# A nanobody against 7,8-dihydroneopterin aldolase

The target is bacterial 7,8-dihydroneopterin aldolase.

Target sequence: MQNFDLLHVRQIRAYGYTGLLPEERRLGQWFEVDLSLWLDLAPAAASDVIAETFDYVQAVTAVQELIQTQSFQLIETLAEAIAQLSLADPRIQQVRVQLTKLTPPIANFSGCVTVELTRSPASSHPSGNSRYLERVQPS

Starting nanobody, numbered sequentially along the chain: QVQLVESGGGLVQPRGSLRLSCAASGFDFSRYLMSWYRQAPGKEREMVSTISGSERFINYSDSVKGRFTISRDNAKNTVYLHMNSLKPEDTAVYYCNAIALSGSPWGQGTQVTVSS

The two are predicted to dock like this:
């Protein structure tokens, strides 16, 4: 199958405690996630059977719980965890995660910060211990 | 019914080692990220380490990085925490939990005490 169909789940919002600053990890803030999921939608479309469809309700709930219950230092790490959560379904051939810190604690900045990453089951790390990502230390 | 049972805790001397186990049942274990948490007396429960079902994502808190190793055996529905170079500040009740599993209860935990 050279082309996969695409399912978007947009504007998943949850309050979480990921952040480099101690006050971010203590006080928390709102995060927003957009998922893009590459999969074959033909079985569900052809059969009209619930068992053939991807459970996007579970996906929303799972992402929200991950954000709410896990605290990392880097949003890159949270985004990676969301990607790995999504790839647990064997139907998913690729996931793109856009994770936004909606109100980053940056002086005189009224915008947001978004990390975007793309992962697939076949392109990633070997089984076993993987290296975790670390940010370049700020100067 | 989701069940998580921690074991392997005990009393250990400083710089010693312990291996914790968490036996899981009642859900498709291999699909879920598993985390270890700990709670010391008078403190909030904190994340210690996380591992994905594929084992391709592993994360550690700064306080344990380089000393603890998380692993899992999906055939046995078990997640492990191998703790080396233990310090008195590692004294806590240790818990495992499945991330994003609806209704996942906390277990009883397993007590780790590092004496001085």
């Amino acid at each position: 199958m050279q082309n996969f169909d695409l399912l978007h789940v947009r504007q998943i919002r949850a309050y979480g405690y990921t952040g480099l600053l101690p006050e971010e990890r203590r006080l928390g803030q709102w995060f927003e996630v957009d998922l893009s999921l590459w999969l074959d939608l033909a079985p569900a479309a052809a059969s009209d059977v619930i068992a053939e469809t991807f459970d996007y309700v579970q996906a929303v709930t799972a992402v929200q719980e991950l954000i709410q219950t896990q605290s990392f230092q880097l949003i890159e790490t949270l985004a990676e965890a969301i990607a790995q959560l999504s790839l647990a379904d064997p139907r998913i051939q690729q996931v793109r995660v856009q994770l936004t810190k909606l109100t980053p604690p940056i002086a005189n900045f009224s915008g947001c910060v978004t990390v975007e990453l793309t992962r697939s089951p076949a392109s990633s790390h070997p089984s076993g211990n993987s290296r975790y990502l670390e940010r370049v230390q700020p100067s | 019914q989701v069940q998580l049972v921690e074991s392997g805790g005990g009393l250990v001397q400083p710089r010693g080692s312990l291996r914790l186990s968490c036996a899981a049942s009642g859900f498709d274990f291999s699909r879920y990220l598993m985390s270890w948490y700990r709670q010391a007396p008078g403190k909030e429960r904190e994340m210690v380490s996380t591992i994905s079902g594929s084992e391709r994502f592993i994360n550690y808190s700064d306080s344990v990085k380089g000393r603890f190793t998380i692993s899992r055996d999906n055939a046995k529905n078990t997640v492990y925490l191998h703790m080396n170079s233990l310090k008195p500040e590692d004294t806590a009740v240790y818990y495992c939990n499945a991330i994003a599993l609806s209704g996942s209860p906390w277990g009883q935990g397993t007590q780790v005490t590092v004496s001085s």

All structures and binding effects here are computed, not measured.

## CDR1, CDR2 and their surroundings

The starting design is the running best, and the first variant applies Arg31Ser to it. In CDR1, Arg31 only grazes the target's Ala88 and Asp89. The predicted effect on affinity is detrimental. No reliable binding pose emerges. Losing an attraction to Asp89 may matter here, but such faint contacts explain little.

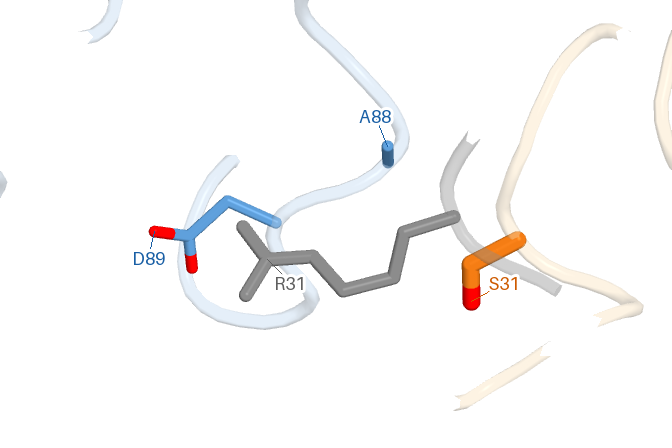
Arg31Ser beside Ala88 and Asp89, with the old side chain gray, the new one orange and the target's residues blue. Each close-up shows one of several predicted models, with close polar atoms joined by dashes; the text counts only contacts that most of the models share.

The next variant combines Phe57Arg and Leu101Ala. In CDR2, Phe57 rests against the target's Thr77, Glu80, Ala81 and Gln84, while the backbone of Leu101 in CDR3 hydrogen-bonds to the target's Glu65. Here the pair sharply lowers predicted binding. The variant has no dependable pose. Arginine probably makes a poor substitute for a flat ring lying on a helix, though the shortened leucine could also be responsible.

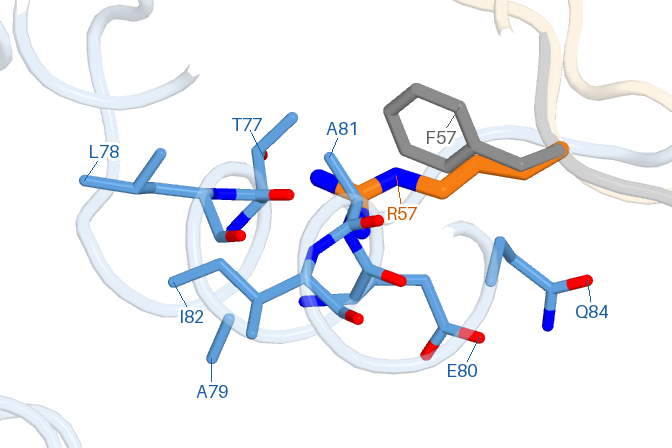
Phe57Arg overlaid on the earlier pose, with target residues including Thr77, Glu80, Ala81 and Gln84.

Ile58Val trims a CDR2 residue that makes no consistent contact with the target. Introducing it leaves predicted affinity about unchanged, and the running best stays. Val58 has no regular partner either. The pose shifts, parting Met47 from the target's Phe72 and Arg56 from the target's Pro121 and Ser124, which suggests that these contacts are dispensable in this design.

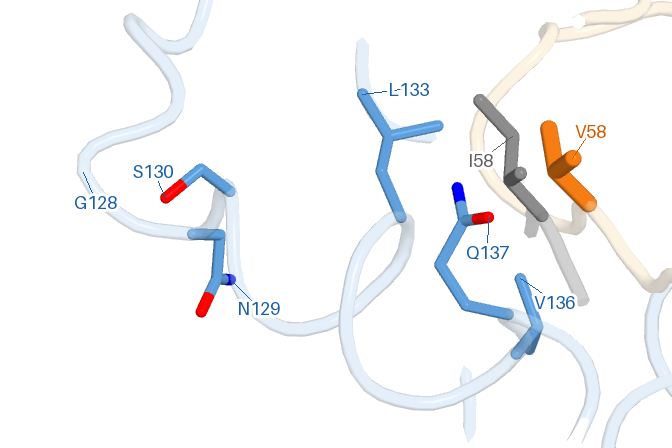
Ile58Val with the target's Gly128, Asn129, Ser130 and Leu133.

Leu33Lys and Ile99Tyr replace two aliphatic side chains. Leu33 in CDR1 touches the target's Ala81 and Leu85, and Ile99 in CDR3 touches its Leu66 and Gln70. This variant is predicted to bind much more loosely than the running best. Its placement is uncertain. Burying a charge on a greasy patch is costly, and tyrosine needs more room than isoleucine, so either edit could account for the loss.

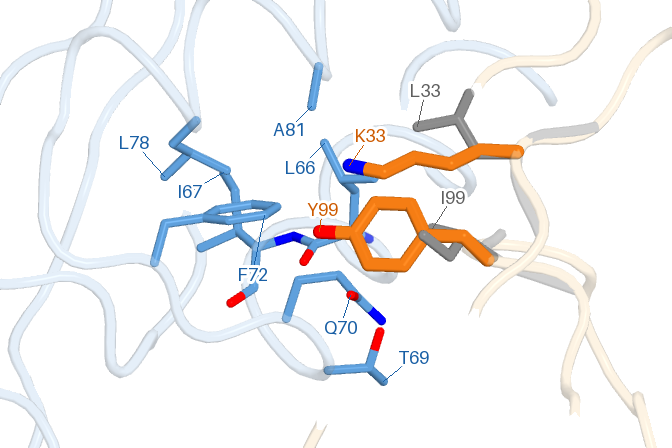
Ile99Tyr and Leu33Lys overlaid on the earlier pose, near the target's Leu66, Gln70, Phe72 and Ala81.

## CDR3 at the Glu65 helix, and the flanking loops

Ala100Arg and Ser102Leu both enlarge CDR3. Ala100 sits against the target's Ala62 and Glu65, with a backbone hydrogen bond to the latter, and Ser102 just brushes Glu65. The expected effect on affinity is strongly detrimental. No convincing pose is found. Although arginine could pair with glutamate, the loop may lie too close to the helix to take the added bulk.

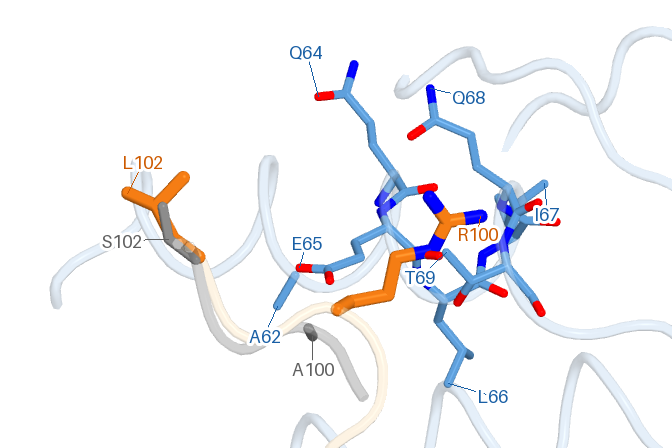
Ala100Arg and Ser102Leu overlaid on the earlier pose, near the target's Ala62, Glu65 and Leu66.

Arg31Tyr with Ala100Gly puts a ring at the light contact with the target's Ala88 and Asp89, and removes the methyl group facing its Ala62 and Glu65. Here the combination lowers predicted binding. The complex is too uncertain to show new contacts, and this variant alone cannot separate the two edits.

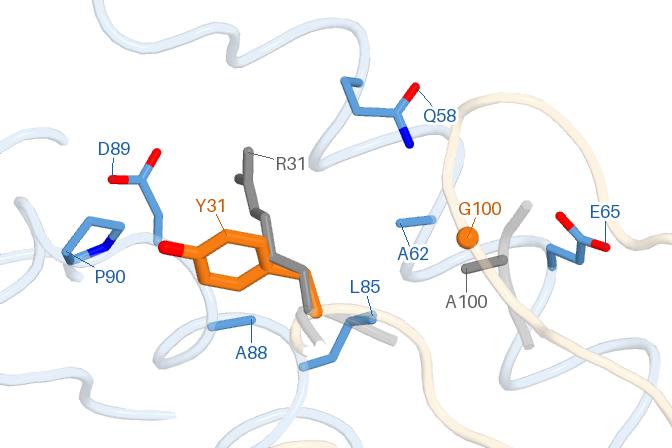
Ala100Gly and Arg31Tyr overlaid on the earlier pose, with the target's Ala62, Glu65, Ala88 and Asp89.

Ser102Arg lengthens the CDR3 residue that lightly touches the target's Glu65. Introducing it decreases predicted affinity. The pose shifts, and Arg102 lies against the target's Gln58, with no salt bridge to Glu65. A long side chain here may displace the loop at a cost that the new contact does not repay.

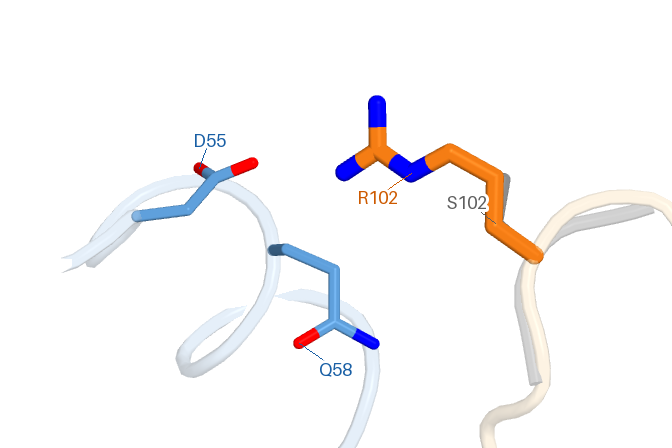
Ser102Arg with the target's Asp55 and Gln58, the old binder overlaid on the new pose.

Arg31Ile and Arg56Met exchange two charges for hydrophobic groups. Arg31 skims the target's Ala88 and Asp89, while Arg56 in CDR2 hydrogen-bonds to the backbone of the target's Pro121 and touches its Ser124. The variant is expected to bind far more loosely. It adopts no trustworthy pose. Methionine cannot donate that hydrogen bond, but the Ile58Val variant lost the same bond harmlessly, so this is an incomplete explanation.

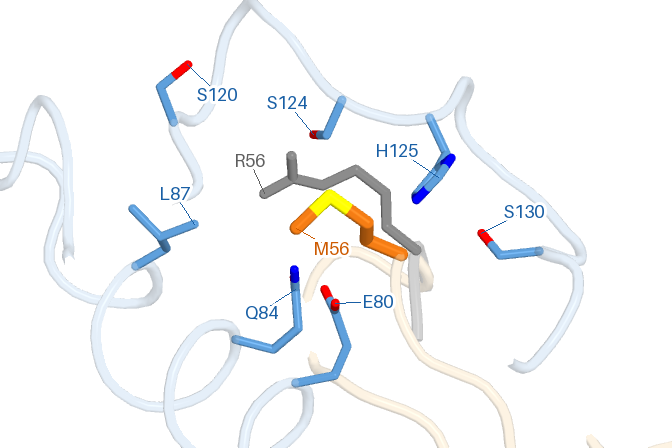
Arg56Met overlaid on the earlier pose, near the target's Glu80, Gln84, Ser120 and Ser124.

Phe57Tyr and Ile99Tyr place tyrosines at two packing sites: Phe57 against the target's Thr77, Glu80, Ala81 and Gln84, and Ile99 against its Leu66 and Gln70. The computed effect on affinity is severely detrimental. Again the pose is unresolved. Both variants containing Tyr99 fare badly, which suggests crowding there, but neither isolates it, and the added hydroxyl at position 57 may also be unwelcome.

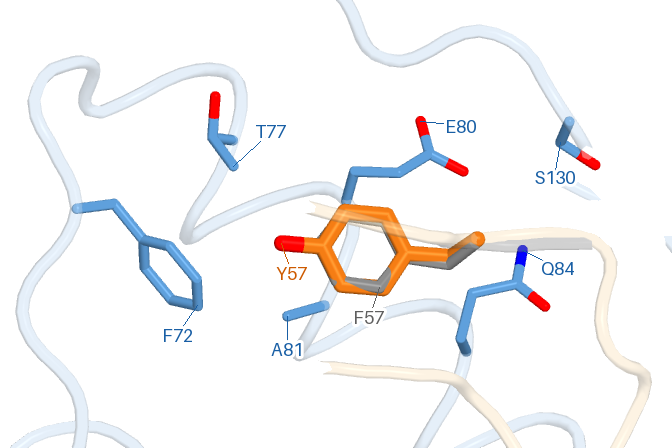
Phe57Tyr overlaid on the earlier pose, with the target's Phe72, Thr77, Glu80, Ala81 and Gln84.

Ala98Phe enlarges a residue at the base of CDR3 that has only fleeting contact with the target's Glu65. Here the edit lowers predicted binding. No clear pose results. With so little direct contact to lose, a plausible cause is that the ring disturbs the loop's own shape.

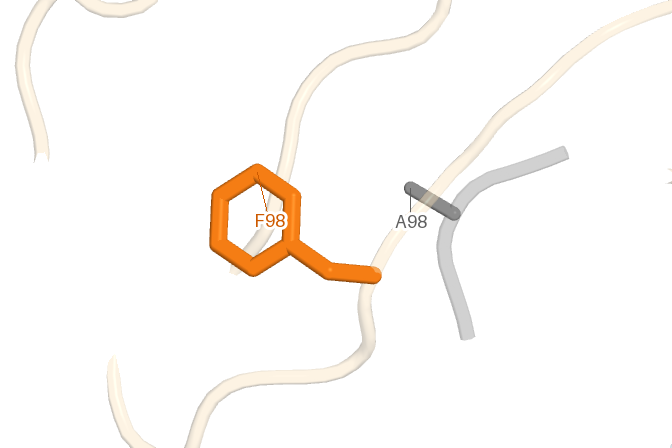
Ala98Phe, with no target residue close enough to be drawn.

Arg31Ser and Ala100Gly now come together, shrinking the side chain near the target's Ala88 and Asp89 and the one against its Ala62 and Glu65. Introducing both greatly increases predicted affinity, and this variant becomes the running best.

The pose shifts. The Gly100 backbone hydrogen-bonds to the target's Gln58 as well as Glu65, and Ser31 grazes Ala88. The binder's Tyr37 gains a hydrogen bond and packing with the target's Thr69, and its Thr50 settles against Gln70. Meanwhile Leu33 loses its packing on the target's Ala81, and Arg56 leaves Pro121 and Ser124. Glycine probably lets CDR3 reseat along the helix. Yet Ser31 alone was unfavorable, as was Gly100 paired with Tyr31, so the gain appears to depend on the combination.

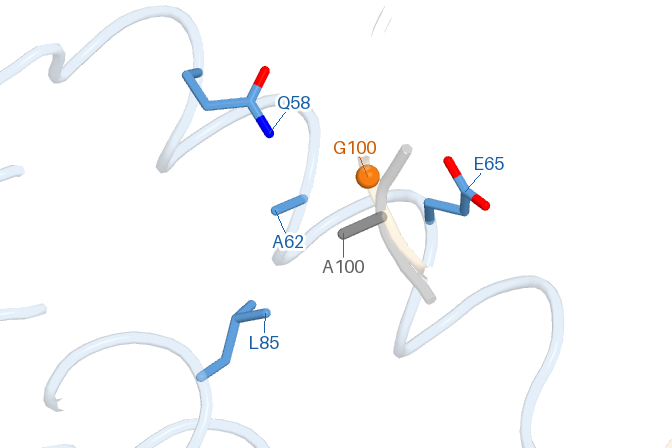
Ala100Gly with the target's Gln58, Ala62, Glu65 and Leu85.

Gly103Ser, made on this new background, adds a side chain to a CDR3 position with no lasting target contact. The variant is predicted to bind much more loosely. It lacks a credible pose, and direct contacts do not explain why. Glycine can adopt backbone angles that strain other residues, and the loop may need that freedom here.

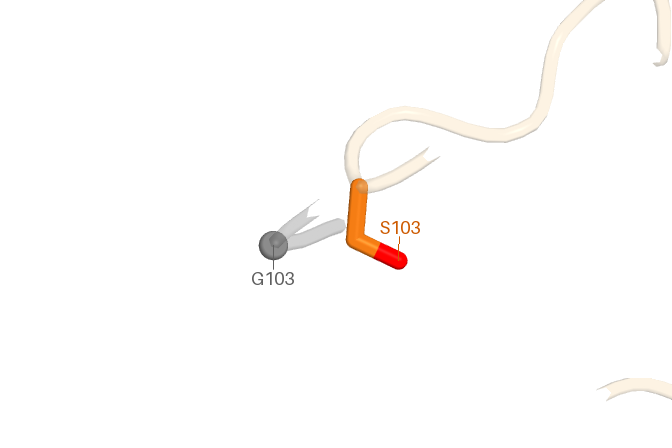
Gly103Ser, with no target residue near enough to be shown.

## The rim around Ala88 and Gln84

Ser31Asp puts a negative charge where the binder's serine lightly meets the target's Ala88. Essentially no effect on affinity is expected, so Ser31 stays. Asp31 grazes the same alanine. In this pose the position seems peripheral enough to accept either small polar residue.

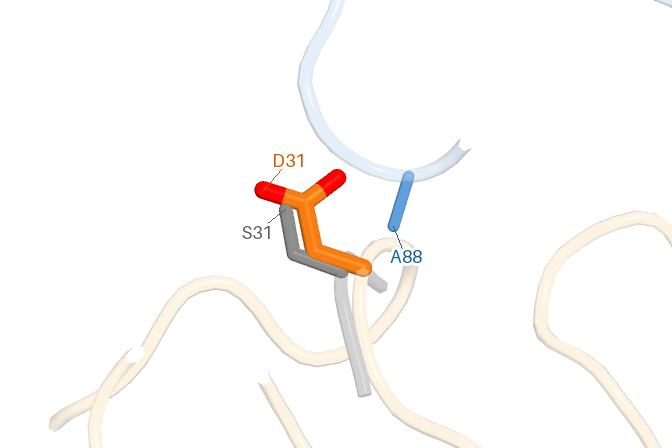
Ser31Asp beside the target's Ala88.

The next variant pairs Arg56Tyr with Gly100Met. Arg56 now lies near the like charge of the target's Arg131, and Gly100 makes its backbone hydrogen bonds to the target's Gln58 and Glu65. Here the edits greatly lower predicted binding. No settled pose remains. Any relief of charge repulsion may be outweighed by forcing methionine against the helix, although Tyr56 could carry its own penalty.

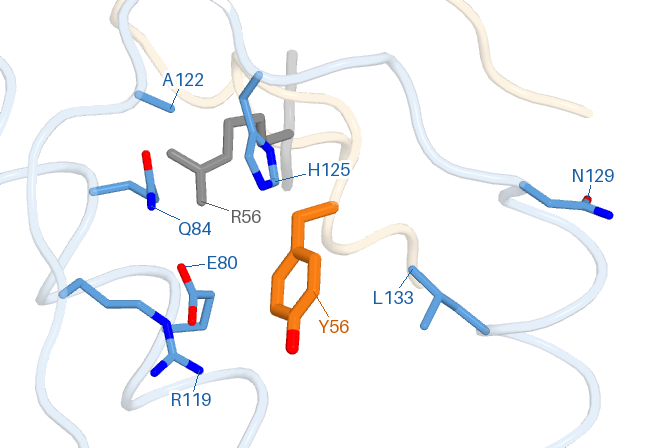
Arg56Tyr with target residues including Glu80, Gln84, Arg119 and His125.

Ser54Asn and Ser102Gly alter two serines. Ser54 in CDR2 hydrogen-bonds to the target's Gln84, and Ser102 now brushes its Gln58. Introducing the pair increases predicted affinity, and both edits pass into the running best. Asn54 keeps the bond to Gln84, Gly102 stays lightly against Gln58, and the binder's Leu101 gains packing on the target's Phe54. A more pliable CDR3 might allow that reach, or the amide might suit Gln84 better; the contributions cannot be separated.

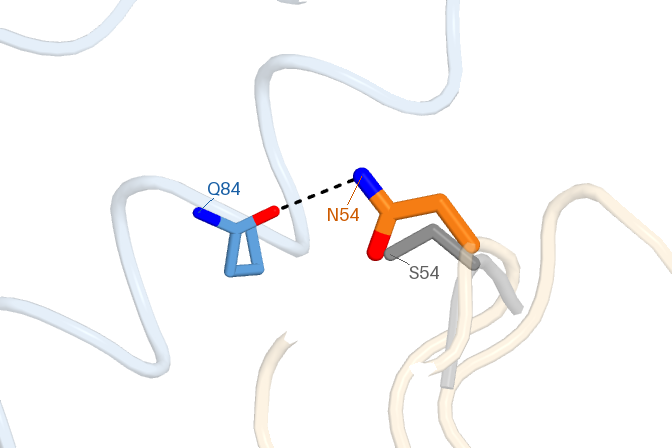
Ser54Asn beside the target's Gln84.

## The Gln70 site and the CDR3 tip

Leu33Ala and Ser35Phe redistribute bulk in CDR1. Leu33 by now only skirts the target's Leu66, Gln70 and Ala81, while Ser35 hydrogen-bonds to Gln70. This variant is expected to bind far more loosely than the running best.

The binder moves to a different surface, with Ala33 on the target's Thr103 and Phe35 on its Tyr15 and Gln29. The hydrogen bonds from Tyr37 to the target's Thr69 and from Thr50 to its Gln70 disappear, as does the packing of Met47 on its Phe72. A ring probably cannot replace the small hydroxyl group in this polar network, though Ala33 may share the blame.

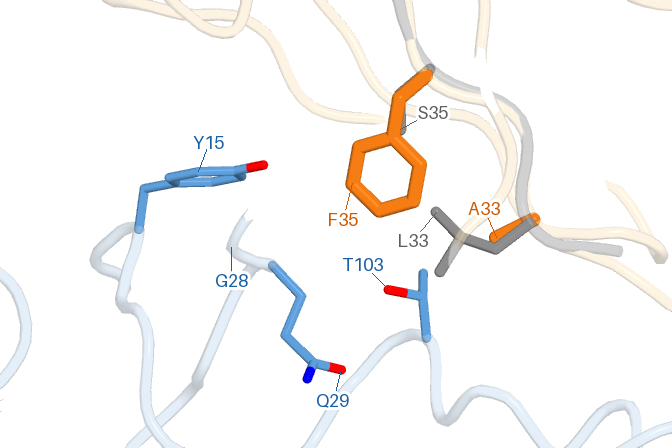
Ser35Phe and Leu33Ala with the target's Tyr15, Gly28, Gln29 and Thr103, the old binder overlaid on the new pose.

Leu101Met changes a CDR3 residue that lies against the target's Phe54, Gln58 and Ala59 and makes a backbone hydrogen bond to Gln58. The predicted effect on affinity is beneficial, and Met101 joins the running best. It retains the packing on Gln58 and Ala59, but neither the Phe54 contact nor the hydrogen bond. The contacts therefore do not explain the gain; an unbranched, flexible chain may simply fit the helix more comfortably.

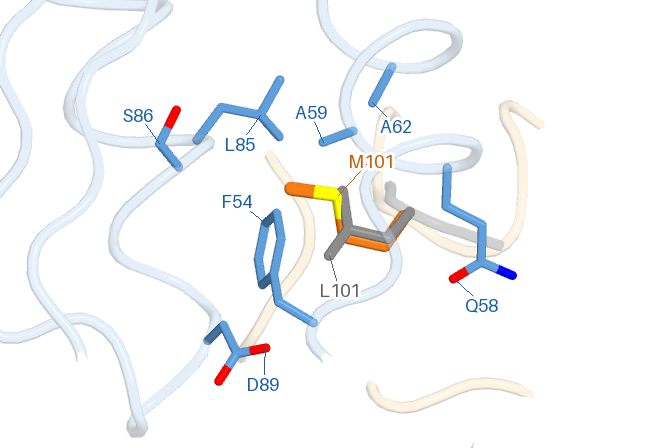
Leu101Met with target residues including Phe54, Gln58, Ala59 and Ala62.

Gly100Ala and Ser104Asp both fall in CDR3. At this stage Gly100 lightly touches the target's Ala62 and Leu85, and Ser104 rests on its Glu65. Here the pair sharply lowers predicted binding.

The pose shifts. Ala100 presses on Ala62 and Glu65, while Asp104 has no stable contact. The binder's Leu33 gains packing on the target's Leu85, but Met47 and Thr50 lose theirs on Gln70, and Ile99 loses its packing on Glu65. The restored methyl may prop the loop away, and aspartate may be repelled by Glu65. Either could contribute.

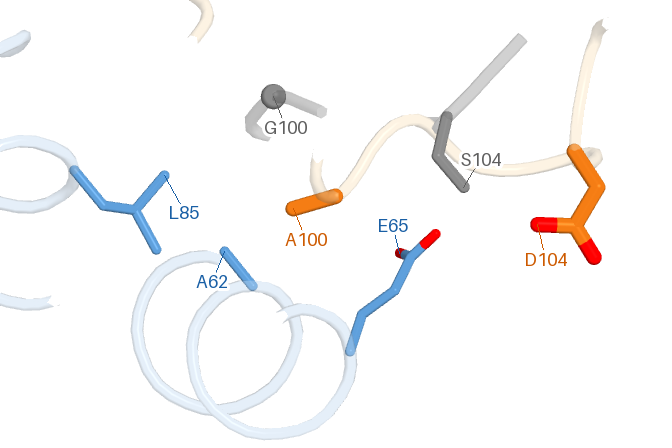
Gly100Ala and Ser104Asp with the target's Ala62, Glu65 and Leu85, the old binder overlaid on the new pose.

## The whole interface

The best design overall carries Arg31Ser, Ser54Asn, Ala100Gly, Leu101Met and Ser102Gly. It is predicted to bind far better than the start, with a confidently modelled interface.

Final sequence: QVQLVESGGGLVQPRGSLRLSCAASGFDFSSYLMSWYRQAPGKEREMVSTISGNERFINYSDSVKGRFTISRDNAKNTVYLHMNSLKPEDTAVYYCNAIGMGGSPWGQGTQVTVSS

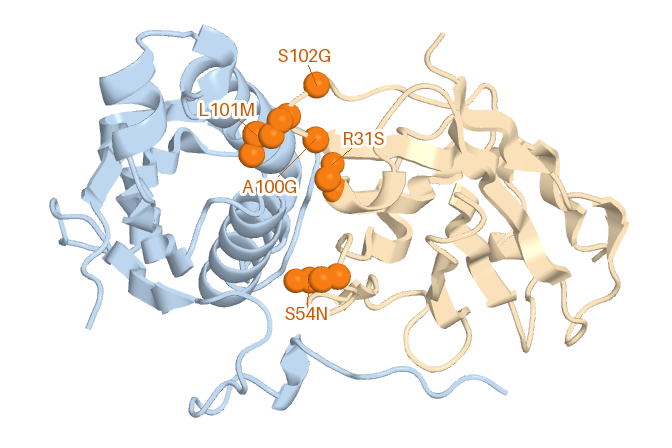
The final complex, with the target pale blue, the binder pale orange and the side chains that differ from the start as orange spheres.

The predictions favor a binder that surrounds the target's Gln70 with hydroxyl groups. Ser35, Tyr37 and Thr50 hydrogen-bond to it, and Tyr37 also bonds to the backbone of the target's Thr69. Nearby, the binder's Met47 and Asn59 cover the target's Phe72, and its Asp62 bonds to Gln73. Of these binder positions, only 35 was edited, so their roles rest mainly on the modelled structure.

In CDR2, the favored arrangement lays the nonpolar ring of Phe57 across the target's Phe72, Thr77, Glu80, Ala81 and Gln84. Asn54 offers Gln84 a polar partner, and Arg56 bonds to the backbone of the target's Ser120.

In CDR3, the predictions favor aliphatic contacts within a slim loop. Ile99 meets the target's Glu65, Leu66 and Leu85, Met101 meets its Gln58 and Ala59, and a neutral Ser104 rests on Glu65. Glycines occupy positions 100, 102 and 103, with Gly100 accompanied by a small polar residue at 31.

They disfavor bulk at binder positions 98 and 102, and even serine at 103. Less certainly, because the edits came in pairs, they argue against large residues at 35 and 100, tyrosine at 99, positive charge at 33 or 57, and an acid at 104 facing the target's Glu65.